Substitutions in a minibinder against a dUTPase-like protein

The target was a dUTPase-like domain-containing protein from a marine sediment metagenome.

Target sequence: MKIGFGKVNKLAMIPEENAGIIPIVTPTPLEIQAGERIDLKTGLVVRVPEGYILGIQSEPSILVHKGLEVLGPTFVAPEDEAELIIPLLNVGKGQLNLHSGMQVAVALLHVIEPVEIETFSPEEPKVLKRPPRRPRSDPFKFEVS

Starting binder: GFEEKLERLQRAFRELAREVIERDGDDDEDERRRIRRKFRRVLREWVRLLAPNANPEAIEAYVDSVQ

Computed backbone of the complex, before any changes:
């Protein structure tokens, strides 16, 4: 089974697997203020094999020593063909400066089990529950009962 | 299971990050060494979880490469 990486620009850096761990680096210098969230454009598109999902998590060294955290969970599915964008948060007290090519995250390939969703009607609810109203297509639209 | 162990290790890394941040420039060498030793121990566990077929030398090389 293979995971594929493609570049959407010249700055993108294809990860090289090391001991089963896929390092993700920043293609550009980053300046991240204390408490600031940025969305890192990696320049990468990932082809995830069917039956798997790619999880993106914090790189332990940069998290522990520099306070850079991947906001999670970030996942890439087999049907996803968009640029990999990683939300990063500086949880430290000072400004963080990263050079191009510094590792900011790691990627893990997980096996997933297909599931079928079964609907049932509870006979006697113990708490007040309402049926799902309808799928939200607008995250700012709320239903009033 | 795998996901439970991974989550525990991720929490351990976040706690270590908090400890480093809370030191706020403290020059306690014993505490710095304690944090480094704990970090390396957690990191080995994390590598063993993610790369179960890696030999001990590859694990140490990885751990050494990240600090």
């Amino acid at each position: 089974m293979k995971i594929g990486f493609g570049k959407v620009n010249k700055l993108a850096m294809i990860p090289e697997e090391n001991a089963g761990i896929i390092p993700i680096v920043t293609p550009t210098p980053l300046e991240i203020q204390a408490g600031e969230r940025i969305d890192l454009k990696t320049g990468l598109v990932v082809r995830v094999p069917e039956g798997y999902i790619l999880g993106i998590q914090s790189e332990p060294s940069i998290l522990v020593h520099k306070g850079l955290e991947v906001l999670g969970p970030t996942f890439v599915a087999p049907e996803d063909e968009a640029e990999l964008i990683i939300p990063l948060l500086n949880v430290g007290k000072g400004q963080l400066n990263l050079h191009s090519g510094m590792q900011v995250a790691v990627a893990l390939l997980h096996v997933i089990e297909p599931v079928e969703i079964e609907t049932f009607s509870p006979e006697e609810p113990k708490v007040l529950k309402r049926p799902p109203r309808r799928p939200r297509s607008d995250p700012f639209k709320f239903e009033v009962s | 299971g795998f996901e439970e162990k991974l989550e525990r290790l991720q929490r351990a890394f976040r706690e270590l990050a908090r400890e480093v941040i809370e030191r706020d420039g403290d020059d306690d060498e014993d505490e710095r060494r304690r944090i480094r030793r704990k970090f390396r121990r957690v990191l080995r566990e994390w590598v063993r979880l993610l790369a179960p077929n890696a030999n001990p030398e590859a694990i140490e090389a990885y751990v050494d490469s990240v600090q």

Every structure and effect reported here was computed, not measured.

When L43Y was applied to the starting binder, predicted binding stayed about flat. Leu43, in the binder's second helix, had rested against target Pro60. Tyrosine kept that contact and hydrogen-bonded to target Glu59, but binder Val47 lost touch with target Ile21, perhaps cancelling the gain. The starting design remained the current lead.

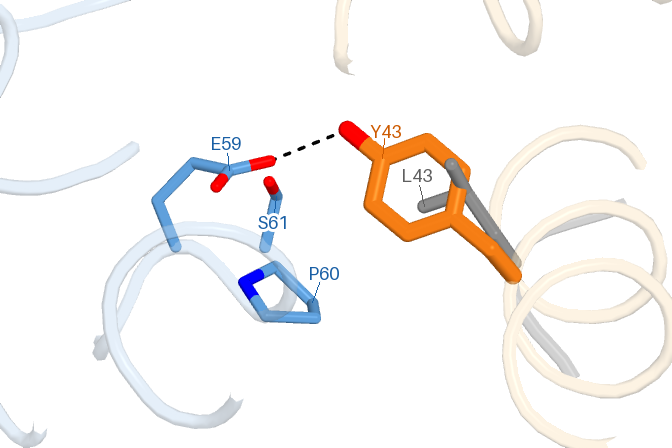
L43Y beside target Glu59, Pro60 and Ser61, with the old side chain gray, the new one orange and target residues blue. The close-ups each come from a single predicted structure, whose polar contacts are dashed; the description keeps to bonds found in a majority of the models.

Introducing Y62F brought a decline in predicted binding. In the binder's third helix, phenylalanine lay against target Ile21 just as tyrosine had. The missing hydroxyl may have mattered, though the contacts did not show how.

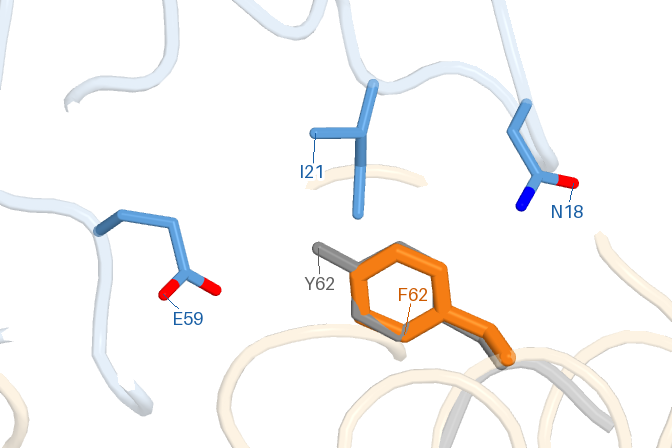
Y62F with target Asn18, Ile21 and Glu59.

Under I21L, modelled binding was worse. The binder's Ile21, in its first helix, had covered the target loop of Val91, Gly92 and Lys93, whereas leucine reached only Gly92. Isoleucine branches closer to the backbone, a shape that probably suited this loop better.

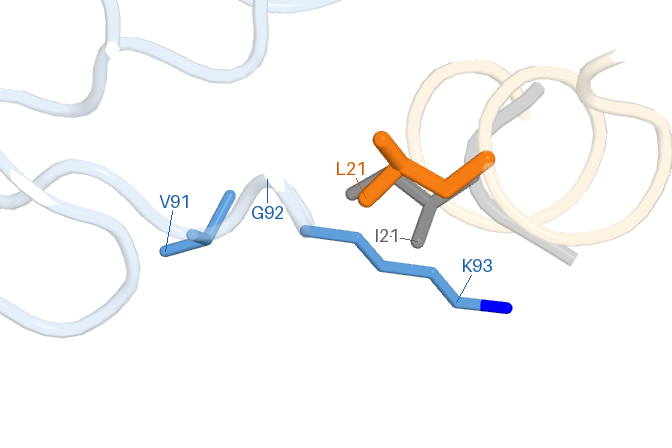
I21L with target Val91, Gly92 and Lys93.

Between the current lead and a candidate carrying F2W and A17V, the better predicted binder was the lead, by far. In the first helix, Phe2 had only grazed target His110, while Ala17 sat against target Leu63. The candidate had no reliable docked structure. Valine may have crowded Leu63, but the two substitutions could not be separated.

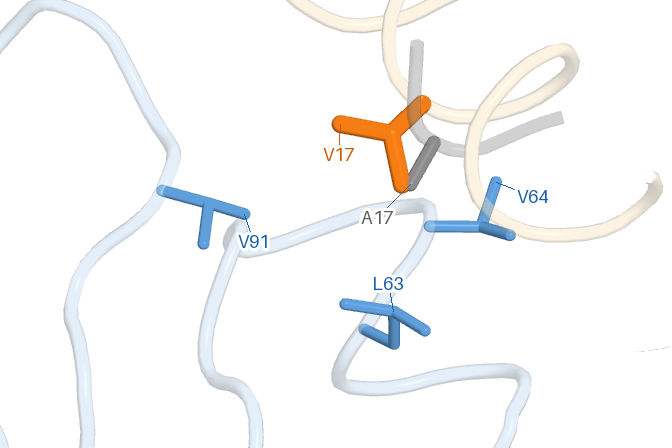
A17V with target Leu63, Val64 and Val91.

With F13P applied, computed binding fell sharply. Binder Phe13 had lain across target Pro60 and Val64, and proline retained only Pro60. Binder Gln10 also lost its hydrogen bond to target Gln57, and binder Ile21 and Phe39 each gave up some packing. New contacts from binder Phe2 and Tyr62 did not compensate. Besides removing the aromatic ring, proline probably strained the first helix.

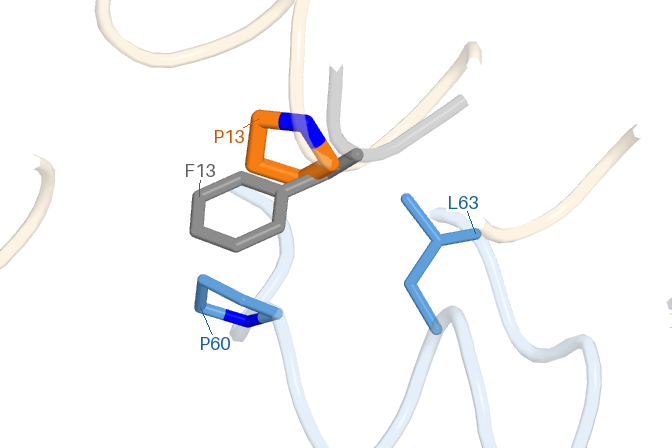
F13P with target Pro60 and Leu63, the old binder laid onto the new pose.

Introducing F39V lowered predicted binding. From the second helix, Phe39 had spanned target Pro60, Ser61, Val64 and His65. The smaller valine lost Pro60, and the binder shifted, bringing its Tyr62 and Val66 against target Glu59. Hydrogen bonds from binder Gln10 to target Gln57 and from the Val66 backbone to target Ser61 disappeared, suggesting that the ring had helped seat the whole binder.

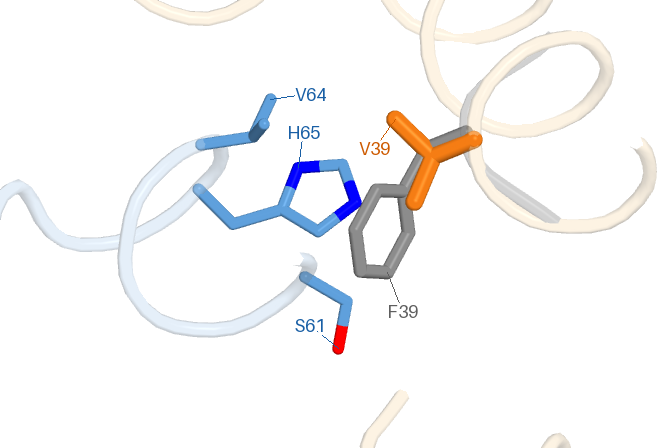
F39V with target Ser61, Val64 and His65, the old binder laid onto the new pose.

Under F2P and L50Y together, modelled binding was much worse. Proline made no lasting target contact near the binder's N-terminus. At the end of the second helix, Leu50 had touched target Ile21 and Leu108; tyrosine kept Leu108 but traded Ile21 for His110. Binder Phe39 also lost target His65. Either substitution could have been responsible.

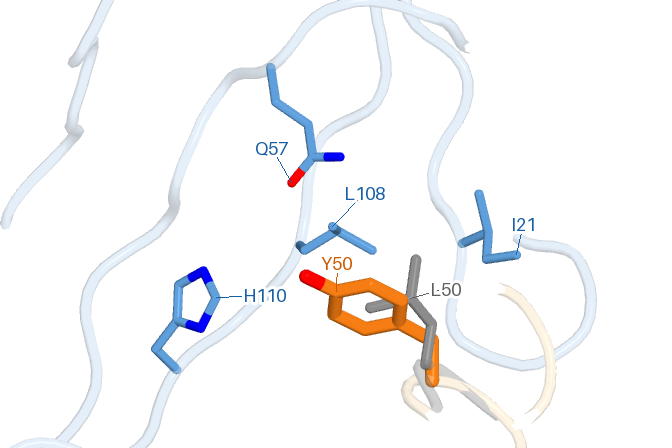
L50Y with target Ile21, Gln57, Leu108 and His110.

Of the current lead and the candidate with R14N and Y62V, the lead was expected to bind far better. Arg14, in the first helix, had formed a salt bridge with target Glu69, which neutral asparagine could not reproduce. Valine removed the ring that had met target Ile21. With no trustworthy placement for this candidate, the cost of each loss was unclear.

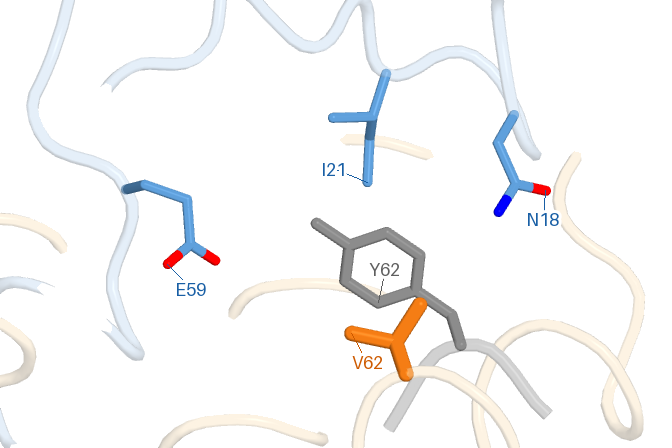
Y62V with target Asn18, Ile21 and Glu59, the variant laid onto the earlier design's pose.

When A17I was applied alone, predicted binding dropped steeply. The snug contact of binder Ala17 with target Leu63 gave way to an uncertain binding position. As the earlier valine had hinted, there was probably little room here for more than a methyl group.

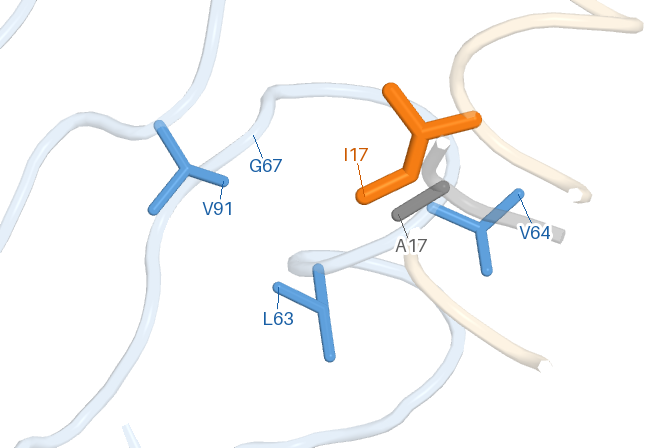
A17I with target Leu63, Val64, Gly67 and Val91.

Introducing Y62R gave a decline in computed binding. Where tyrosine had packed against target Ile21, arginine only brushed it and the neighbouring Asn18 and Ala19. Binder Val47 also lost that isoleucine, although binder Phe2 gained target His110. A flexible, charged side chain seemed a poor cover for this nonpolar spot.

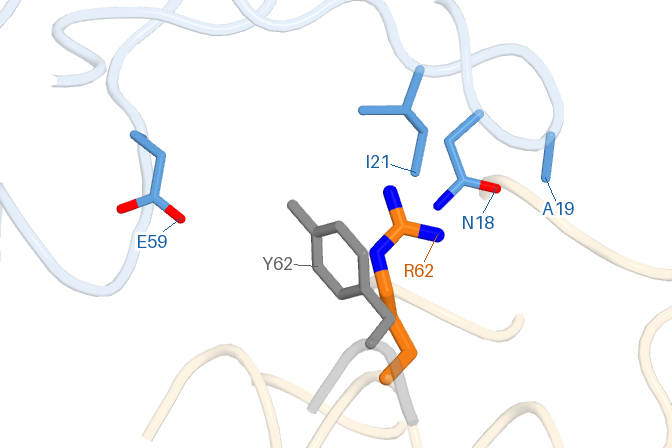
Y62R with target Asn18, Ala19, Ile21 and Glu59.

Under Q67L, predicted binding was worse. The binder's C-terminal glutamine had skimmed target His65, and leucine skimmed target Ser61 instead. Such faint contacts did not explain the decline.

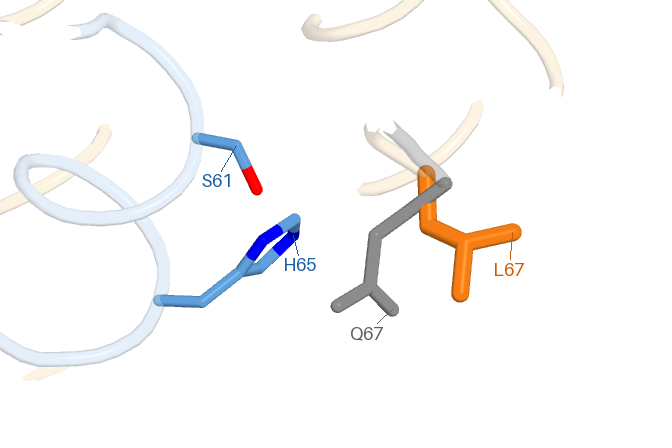
Q67L with target Ser61 and His65.

Between the current lead and the candidate with A17Y and I21V, the lead was the far better predicted binder. The candidate could not be placed with confidence. Tyrosine put a large ring where alanine had met target Leu63, and valine shortened the side chain covering target Val91 to Lys93. Crowding at binder position 17 would fit the earlier results, though this pair did not isolate it.

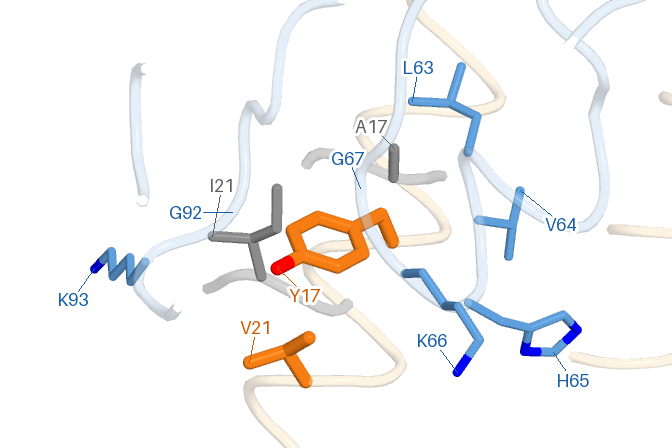
A17Y and I21V with target Leu63 through Gly67, Gly92 and Lys93.

With E3F and V20L applied to the first helix, modelled binding went down sharply. Glu3 had made no stable contact, whereas phenylalanine reached target His110, as did binder Phe2. Val20 had grazed target Val64, and leucine pressed against both Val64 and His65. These added contacts left the loss unexplained, but showed that more packing need not improve a prediction.

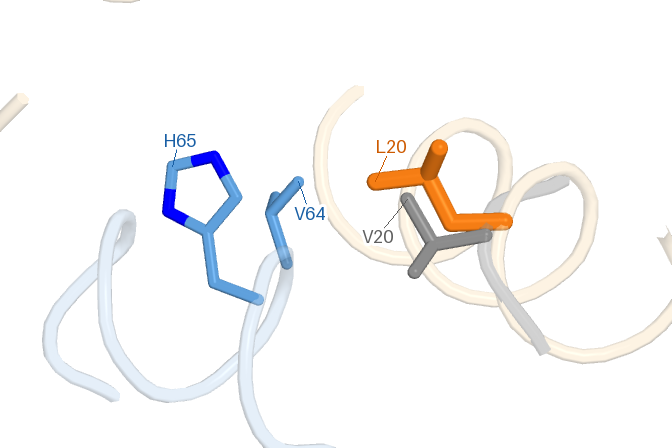
V20L with target Val64 and His65.

Introducing L16F reduced predicted binding. Like leucine, phenylalanine reached from the first helix to target Val64, but binder Phe13 lost Val64 and binder Phe39 lost target His65. The ring may have displaced its neighbours, and a new hydrogen bond from binder Tyr62 to target Glu59 did not make up for it.

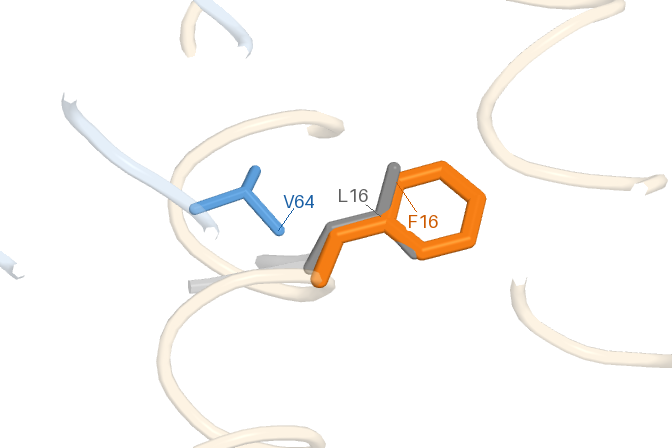
L16F with target Val64.

Under L16E and F39Y, computed binding was far worse, and no dependable complex emerged. Both original residues had touched target Val64. Glutamate brought a charge to that nonpolar contact, and tyrosine added a hydroxyl to the ring spanning target Pro60 to His65. Burying either polar group could have been costly.

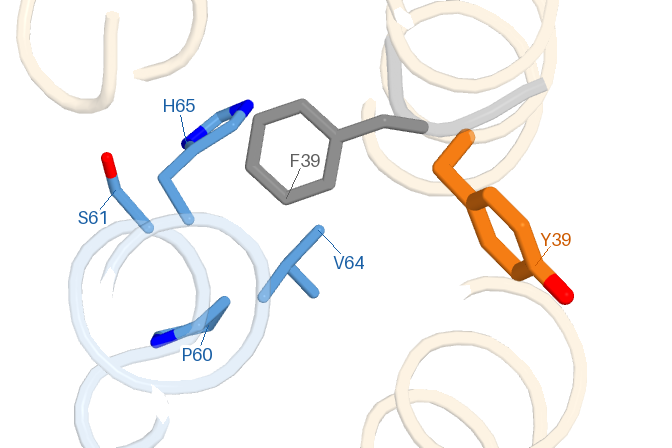
F39Y with target Pro60, Ser61, Val64 and His65, the variant laid onto the earlier design's pose.

Of the current lead and the Q10M candidate, the better predicted binder was the candidate. Gln10, in the first helix, had hydrogen-bonded to target Gln57. Methionine instead packed against target Ser58, while binder Leu6 came into contact with Gln57. Close packing along this target strand was apparently worth more than the hydrogen bond. Q10M was carried forward in the new current lead.

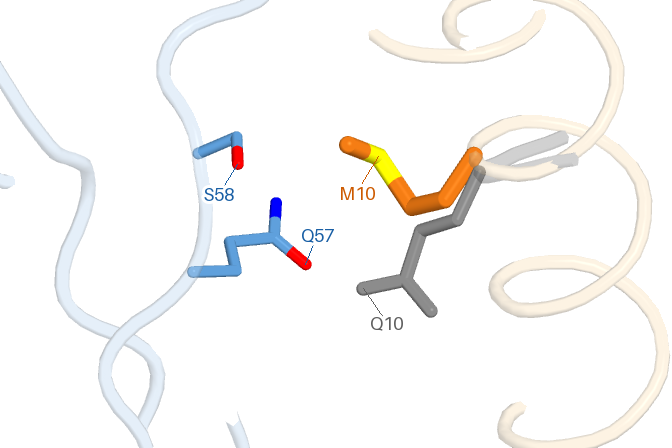
Q10M with target Gln57 and Ser58.

When V20H and Y62F were applied to that lead, predicted binding fell a long way. Histidine met target His65, where valine had only skimmed Val64. Phe62 did not hold the contact with target Ile21, and the backbone of binder Val66 lost its hydrogen bond to target Ser61. Y62F had already been unfavourable alone, but the histidine's share was unknown.

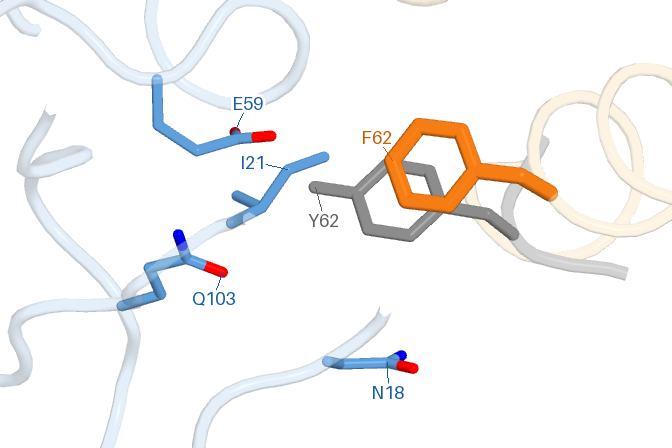
Y62F with target Asn18, Ile21, Glu59 and Gln103.

Introducing A54M and V66N brought an improvement in predicted binding. In the loop after the second helix, Ala54 had had no regular target partner, whereas methionine lightly touched target Asn18 and Ala19. Nearby, binder Ala51 gained target Ile21. In the third helix, Asn66 preserved the backbone hydrogen bond to target Ser61. Neither substitution could be credited separately, and both were kept.

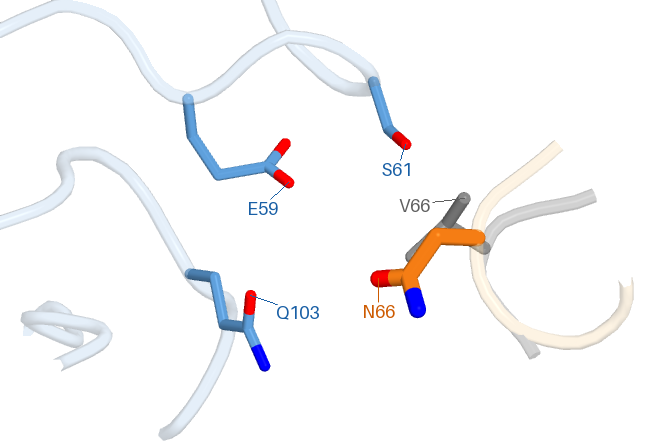
V66N with target Glu59, Ser61 and Gln103.

The best design overall therefore carried Q10M, A54M and V66N. It was predicted to bind far better than the starting design, with a confidently modelled interface.

Final binder: GFEEKLERLMRAFRELAREVIERDGDDDEDERRRIRRKFRRVLREWVRLLAPNMNPEAIEAYVDSNQ

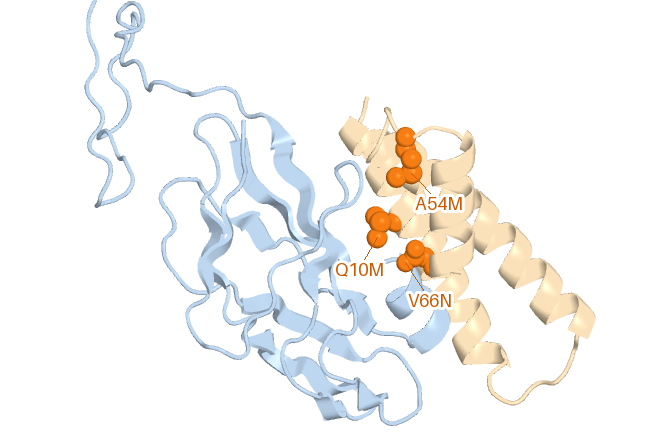
The final complex, with the target pale blue, the binder pale orange and side chains that differ from the start as orange spheres.

The predictions favoured a closely fitted, mostly nonpolar surface over the target helix from Pro60 to His65. On the binder, that meant phenylalanine at 13 and 39, leucine at 16 and a small alanine at 17 against target Leu63, with leucine or tyrosine tolerated at 43. Isoleucine was preferred to leucine at 21 for the target's Val91 to Lys93 loop, and methionine to glutamine at 10 beside target Ser58.

Target Ile21 formed another centre, covered by binder Trp46, Leu50, Ala51 and Tyr62. Tyrosine fared best at 62, while the untested Trp46 also reached target Pro60 and Val106. Met54 and Asn66 were favoured as a pair, with the backbone hydrogen bond to target Ser61 intact.

The predictions argued against proline at binder position 13, extra bulk at 16 or 17, and a smaller side chain at 39. Larger residues at 20 or 50 and a charge at 16 also looked risky, though these were tried only alongside other substitutions.